# Antibody replacements against a Streptomyces cold shock domain-containing protein

The target is a cold shock domain-containing protein from an unclassified Streptomyces.

Target sequence: MPRGVVKWFSPEKRWGVIARKEEEPDARVDSVAIQGCFRDQGLRAGDRVVFDVIVDSEGVRAENVRRAGGCC

Starting antibody Fv, numbered sequentially along each chain: VH: EVQLVESGGGVVQPGGSLRLSCAASGFTFSDSFMHWVRQAPGKGLEWVSVILFDPSLTYYADSVKGRFSISRDDSKNSLYLQMNSLRTEDTALYYCAKDLLLLPGGRFYGYYGMDVWGQGTTVTVSS VL: QSVLTQPPSASGTPGQRVTISCSGSSSNIGFGYVNWYQQLPGTAPKLLIYSNNKRPSGVPDRFSGSKSGTSASLAISGLQSEDEADYYCAADEIPRGYVFGGGTKLTVL

All structures and binding effects described here are computed predictions, not laboratory measurements.

## Heavy Asp54 to Glu, heavy Phe108 to Tyr

Replacing heavy Asp54 with Glu and heavy Phe108 with Tyr weakens the modelled interaction. In the starting template, Asp54 in CDR-H2 hydrogen-bonds to target Ser10, and Phe108 in CDR-H3 rests against target Trp15. The variant has no reliable pose, but the longer Glu may misplace that hydrogen bond.

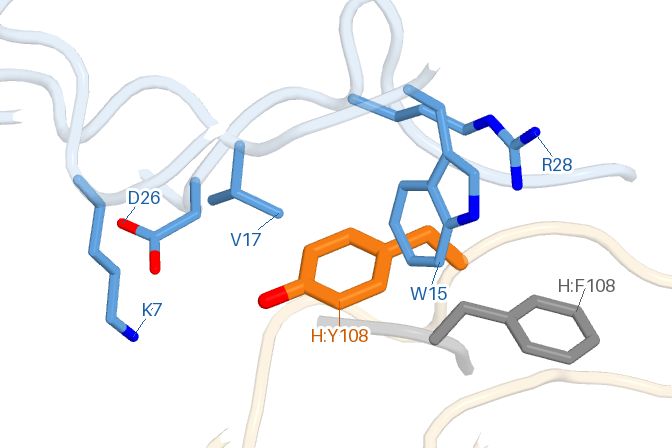
Heavy Phe108 to Tyr near target Trp15, Val17 and Arg28, with the old side chain gray, the new one orange and target residues blue. Throughout, dashed lines are the polar contacts of just the one model drawn; the description keeps to bonds found in a majority of the models.

## Heavy Tyr111 to Trp, light Asp92 to Glu

With heavy Tyr111 changed to Trp and light Asp92 to Glu, predicted binding is essentially unchanged, and the template stays. In CDR-H3, either ring only grazes target Lys7, while in CDR-L3 either acid forms a salt bridge with it. Heavy Tyr109 gains contact with target Trp15 and Val17, without evident benefit.

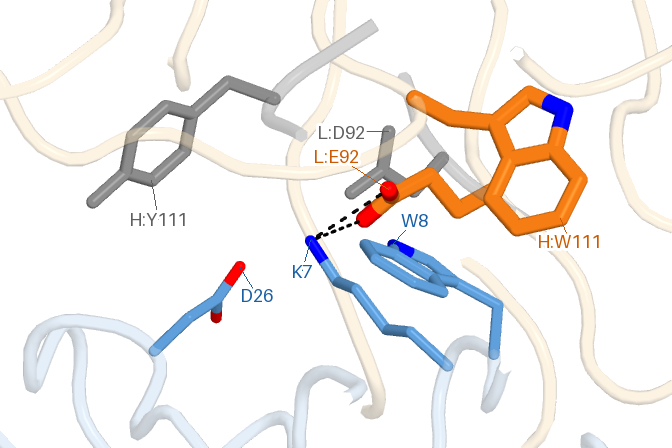
Light Asp92 to Glu and heavy Tyr111 to Trp, with target Lys7, Trp8 and Asp26.

## Heavy Asp54 to Ser, light Ile94 to Val

Heavy Asp54 to Ser with light Ile94 to Val gives a poorer predicted binder. Ile94, in CDR-L3, only brushes target Val5 in the template. Ser removes a repulsive charge near target Glu12 but may be too short to bond with target Ser10; the uncertain pose leaves this open.

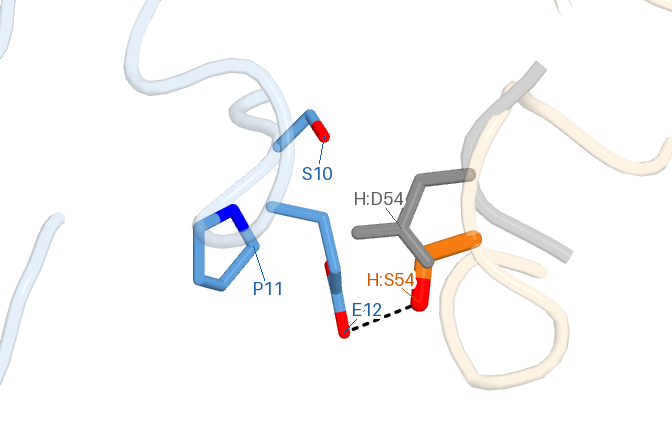
Heavy Asp54 to Ser beside target Ser10, Pro11 and Glu12.

## Heavy Leu57 to Lys, light Phe31 to Ser

The modelled interaction gets weaker when heavy Leu57 becomes Lys and light Phe31 becomes Ser. Leu57 in CDR-H2 lies against target Ser10, and Phe31 in CDR-L1 covers target Lys7 and Ala19. Both replacements trade hydrophobic surface for polar groups, which may explain why no dependable pose emerges.

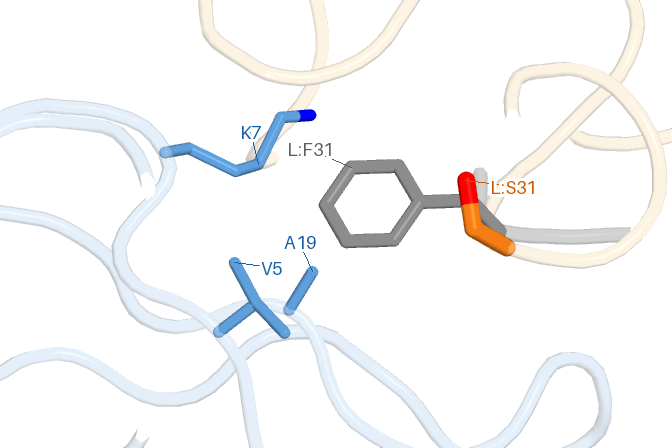
Light Phe31 to Ser, overlaid on the template's pose, with target Val5, Lys7 and Ala19.

## Heavy Tyr59 to Phe, light Phe31 to Tyr

Changing heavy Tyr59 to Phe and light Phe31 to Tyr produces a far better predicted binder, which becomes the template. Heavy position 59, in CDR-H2, keeps its contact with target Ala45. The light-chain ring leaves target Lys7, retains Ala19 and reaches Val5, Arg20 and Lys21. An aromatic with a polar tip plausibly suits this mixed surface, although neither replacement is tested alone.

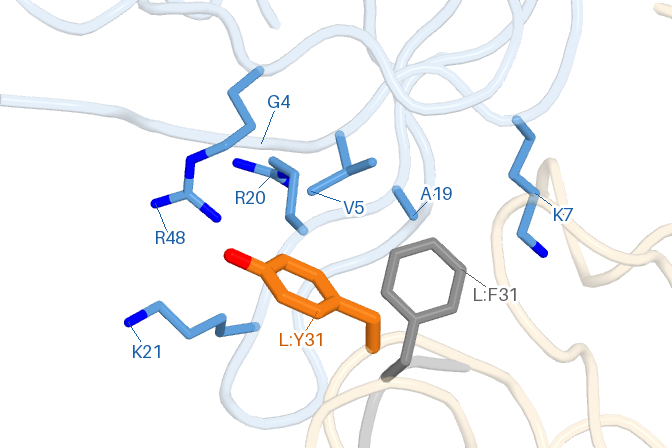
Light Phe31 to Tyr among target Val5, Lys7, Ala19, Arg20 and Lys21.

## Heavy Gly110 to Ala, heavy Tyr112 to Arg

Heavy Gly110 to Ala and heavy Tyr112 to Arg make the modelled interaction much weaker, with no reliable pose. In the template, Gly110 has no stable target contact and Tyr112 just skims target Trp8, so contacts explain little. Both residues may support the shape of CDR-H3.

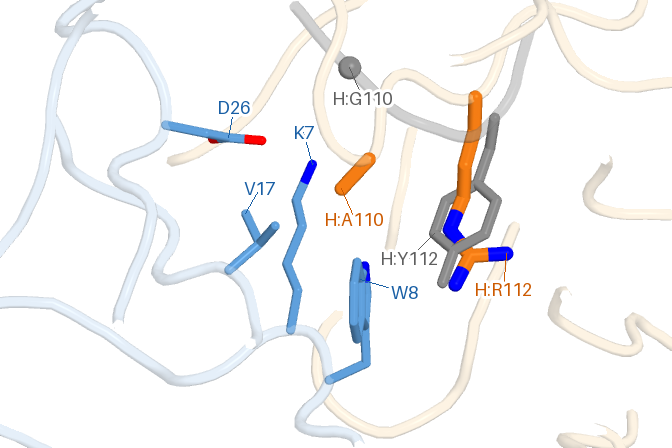
Heavy Gly110 to Ala and Tyr112 to Arg, overlaid on the template's pose, near target Lys7, Trp8 and Asp26.

## Heavy Leu52 to Gly, heavy Phe59 to Asp

The design carrying heavy Leu52 to Gly and heavy Phe59 to Asp is a far poorer predicted binder. These CDR-H2 residues meet target Trp8 and Ala45, respectively. The new pose is uncertain, but Gly probably leaves a gap, while Asp brings charge to a nonpolar contact.

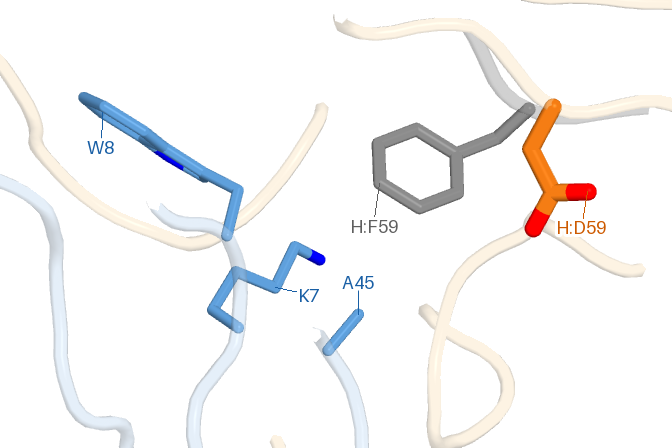
Heavy Phe59 to Asp with target Lys7, Trp8 and Ala45.

## Heavy Phe53 to Asp, light Tyr31 to Gly

Predicted binding falls sharply with heavy Phe53 to Asp and light Tyr31 to Gly. Phe53 in CDR-H2 nestles among target Trp8, Lys13 and Trp15, and Tyr31 spans the patch around target Ala19. Losing both rings likely removes too much packing, and the model finds no convincing pose.

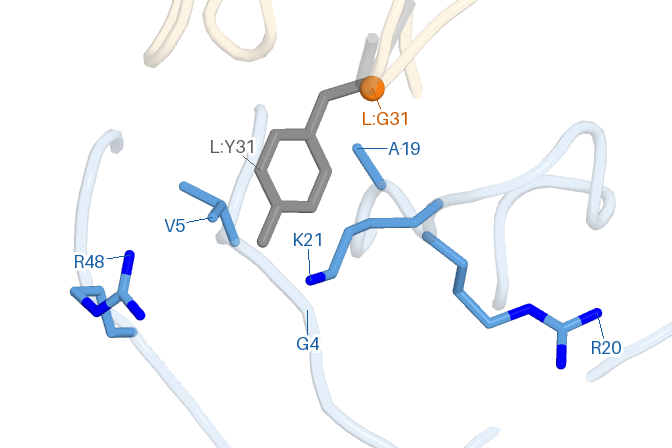
Light Tyr31 to Gly, overlaid on the template's pose, with target Val5, Ala19, Arg20 and Lys21.

## Heavy Leu52 to His, heavy Tyr111 to Val

Replacing heavy Leu52 with His and heavy Tyr111 with Val greatly weakens the modelled interaction. His still meets target Trp8, and Val, like Tyr, grazes target Lys7 and Asp26. Heavy Gly110 gains a backbone hydrogen bond to Lys7, while light Tyr33 loses its packing against Asp26. These modest shifts do not explain so large a loss.

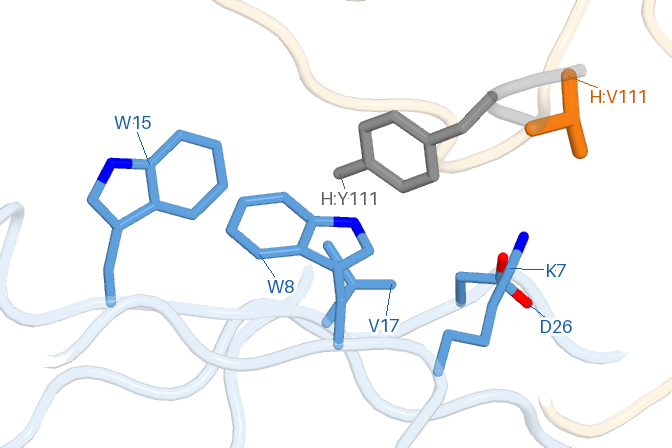
Heavy Tyr111 to Val near target Lys7, Trp8 and Asp26.

## Heavy Tyr111 to Trp, light Asp92 to Ile, light Tyr98 to Asn

Heavy Tyr111 to Trp, light Asp92 to Ile and light Tyr98 to Asn together strengthen the modelled interaction, and all enter the template. Trp now packs against target Lys7 and Trp8. Ile gives up the salt bridge but still contacts Lys7, perhaps favoring its hydrocarbon stem. Light position 98, in CDR-L3, has no lasting contact before or after. Trp111 appeared earlier in a neutral design, so any benefit from it may depend on its neighbors.

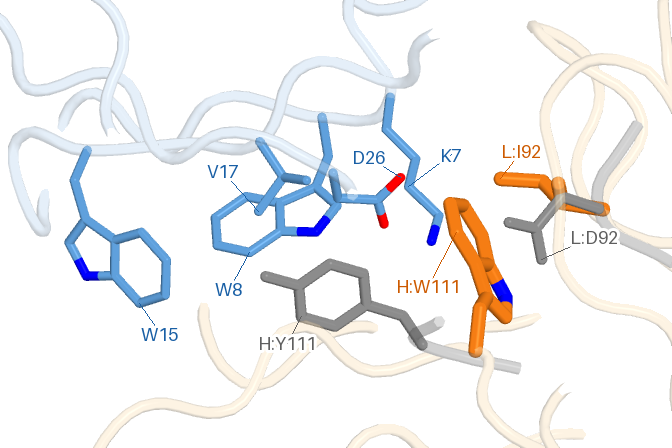
Heavy Tyr111 to Trp and light Asp92 to Ile around target Lys7 and Trp8.

## Heavy Tyr109 to Glu, light Tyr31 to Leu, light Pro95 to Tyr

A much poorer predicted binder results from heavy Tyr109 to Glu, light Tyr31 to Leu and light Pro95 to Tyr. Tyr109 in CDR-H3 covers target Trp15, Val17 and Arg28, and Pro95 in CDR-L3 fits against target Ala45 and Gly46. Glu and Leu, the latter at the Ala19 patch, lack broad rings, while the new Tyr may crowd its site. No trustworthy pose separates these possibilities.

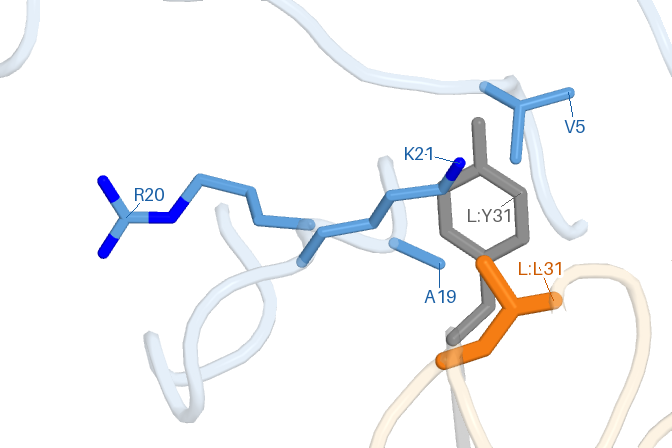
Light Tyr31 to Leu, overlaid on the template's pose, with target Val5, Ala19, Arg20 and Lys21.

## Heavy Phe53 to Tyr, heavy Arg107 to Asp

With heavy Phe53 changed to Tyr and heavy Arg107 to Asp, the modelled interaction becomes far weaker and the pose uncertain. The added hydroxyl may fit badly among target Trp8, Lys13 and Trp15. Arg107 in CDR-H3 has no consistent contact in this template, but reversing its charge could also matter.

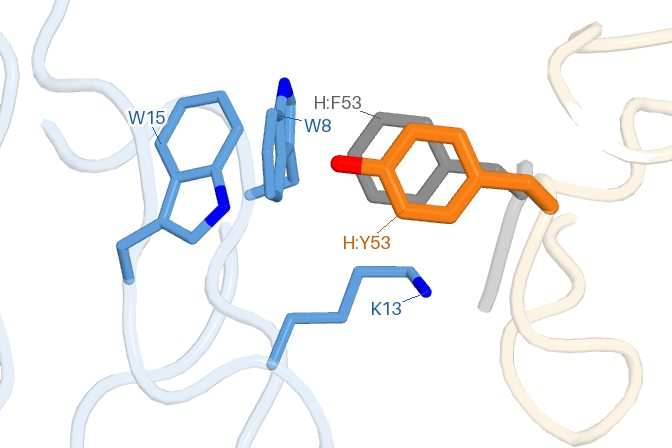
Heavy Phe53 to Tyr, overlaid on the template's pose, with target Trp8, Lys13 and Trp15.

## Heavy Leu57 to Phe, light Gly30 to Asp

Heavy Leu57 to Phe plus light Gly30 to Asp yields a far poorer predicted binder without a settled pose. Phe may be too bulky beside target Ser10. Gly30 in CDR-L1 lightly touches target Arg20 and Lys21; an acid might complement them, but could also strain the loop.

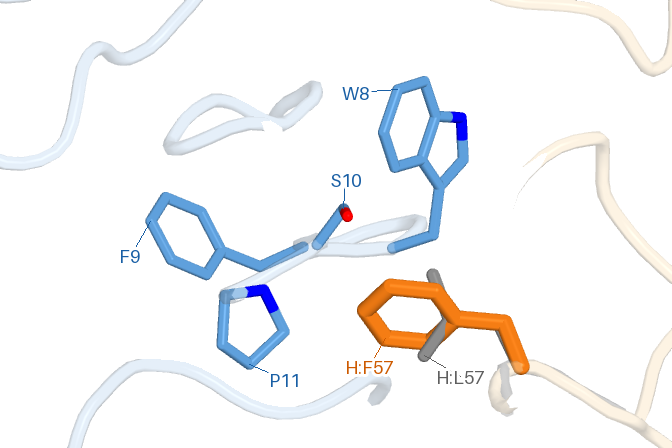
Heavy Leu57 to Phe, overlaid on the template's pose, beside target Phe9, Ser10 and Pro11.

## Heavy Pro104 to Ile, light Tyr33 to Met

The modelled interaction gets stronger with heavy Pro104 to Ile and light Tyr33 to Met, making this design the template. In CDR-H3, Ile brushes target Glu58 and Gly59, where Pro had no steady contact. In CDR-L1, Met only skims target Pro25 and Asp26, whereas Tyr packed against Asp26. Light Ile92 loses its packing on target Lys7, but heavy Arg107 now lies against target Trp15 and forms a salt bridge with target Asp30. Removing proline may let CDR-H3 settle differently.

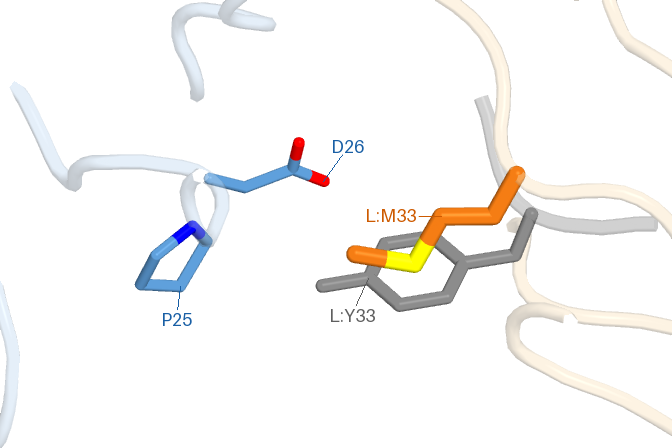
Light Tyr33 to Met beside target Pro25 and Asp26.

## Heavy Leu57 to Phe, heavy Ile104 to Val

Pairing heavy Leu57 to Phe with heavy Ile104 to Val makes a much poorer predicted binder. Val grazes target Glu58 and Gly59 as Ile does, while Phe extends beyond target Ser10 to Phe9 and Pro11. The contacts do not explain the decline, though both designs containing Phe57 fare badly, casting suspicion on the ring.

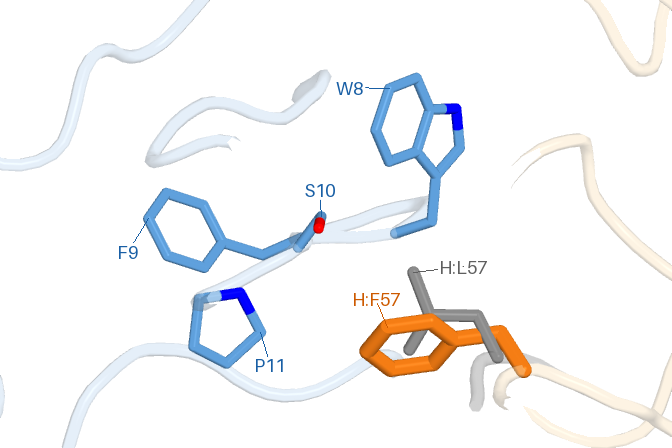
Heavy Leu57 to Phe with target Trp8, Phe9, Ser10 and Pro11.

## Heavy Leu52 to Gln, heavy Arg107 to Glu, light Tyr31 to Asn

Heavy Leu52 to Gln, heavy Arg107 to Glu and light Tyr31 to Asn leave the modelled interaction far weaker, with no dependable pose. Gln puts a polar group beside target Trp8, and Asn offers less cover around target Ala19. Glu would relieve repulsion from target Arg28 but forfeit the salt bridge to target Asp30.

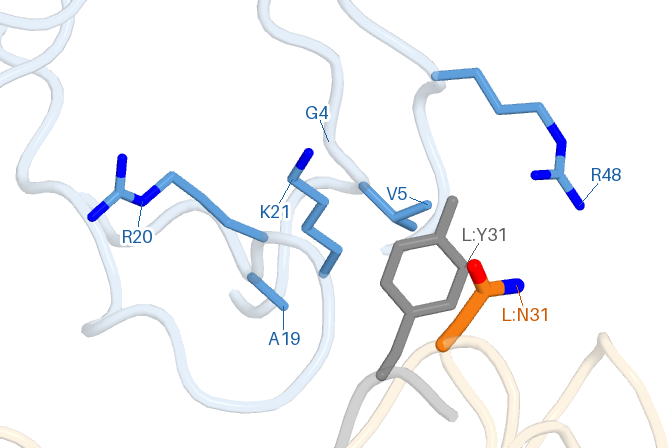
Light Tyr31 to Asn among target Val5, Ala19, Arg20 and Lys21.

## What the predictions favor

The best design comes from the heavy Pro104 to Ile and light Tyr33 to Met step. It is a far better predicted binder than the start and has a confidently modelled interface. It carries heavy Phe59, Ile104 and Trp111, and light Tyr31, Met33, Ile92 and Asn98.

Final sequence: VH: EVQLVESGGGVVQPGGSLRLSCAASGFTFSDSFMHWVRQAPGKGLEWVSVILFDPSLTFYADSVKGRFSISRDDSKNSLYLQMNSLRTEDTALYYCAKDLLLLIGGRFYGWYGMDVWGQGTTVTVSS VL: QSVLTQPPSASGTPGQRVTISCSGSSSNIGYGMVNWYQQLPGTAPKLLIYSNNKRPSGVPDRFSGSKSGTSASLAISGLQSEDEADYYCAAIEIPRGNVFGGGTKLTVL

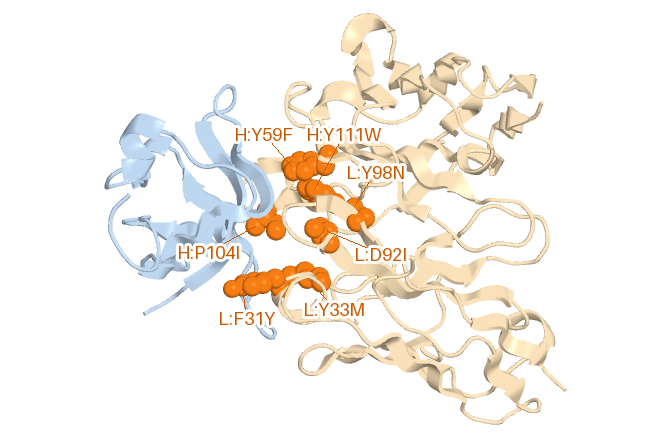
The final complex, with the target pale blue, the binder pale orange and side chains that differ from the start as orange spheres.

The predictions favor hydrophobic cover for the target's exposed tryptophans: heavy Phe33, Leu52 and Phe53 on Trp8, and heavy Phe53 and Tyr109 on Trp15. Target Lys7 accepts packing from heavy Trp111 and light Ile94, plus a backbone hydrogen bond with Trp111, and appears not to need a salt bridge. Light Tyr31 supplies a broad ring across target Gly4, Val5 and Ala19 to Lys21, while heavy Phe59 and light Pro95 give target Ala45 nonpolar partners.

The polar contacts worth keeping are heavy Asp54 to target Ser10, heavy Tyr112 to target Asp26 and heavy Arg107 to target Asp30. Because replacements come in groups, the cautions are inferences: avoid small or polar residues at heavy 52, replacing heavy Phe53 or Asp54, Lys or Phe at heavy 57, acids at heavy 59, 107 or 109, and loss of the ring at light 31.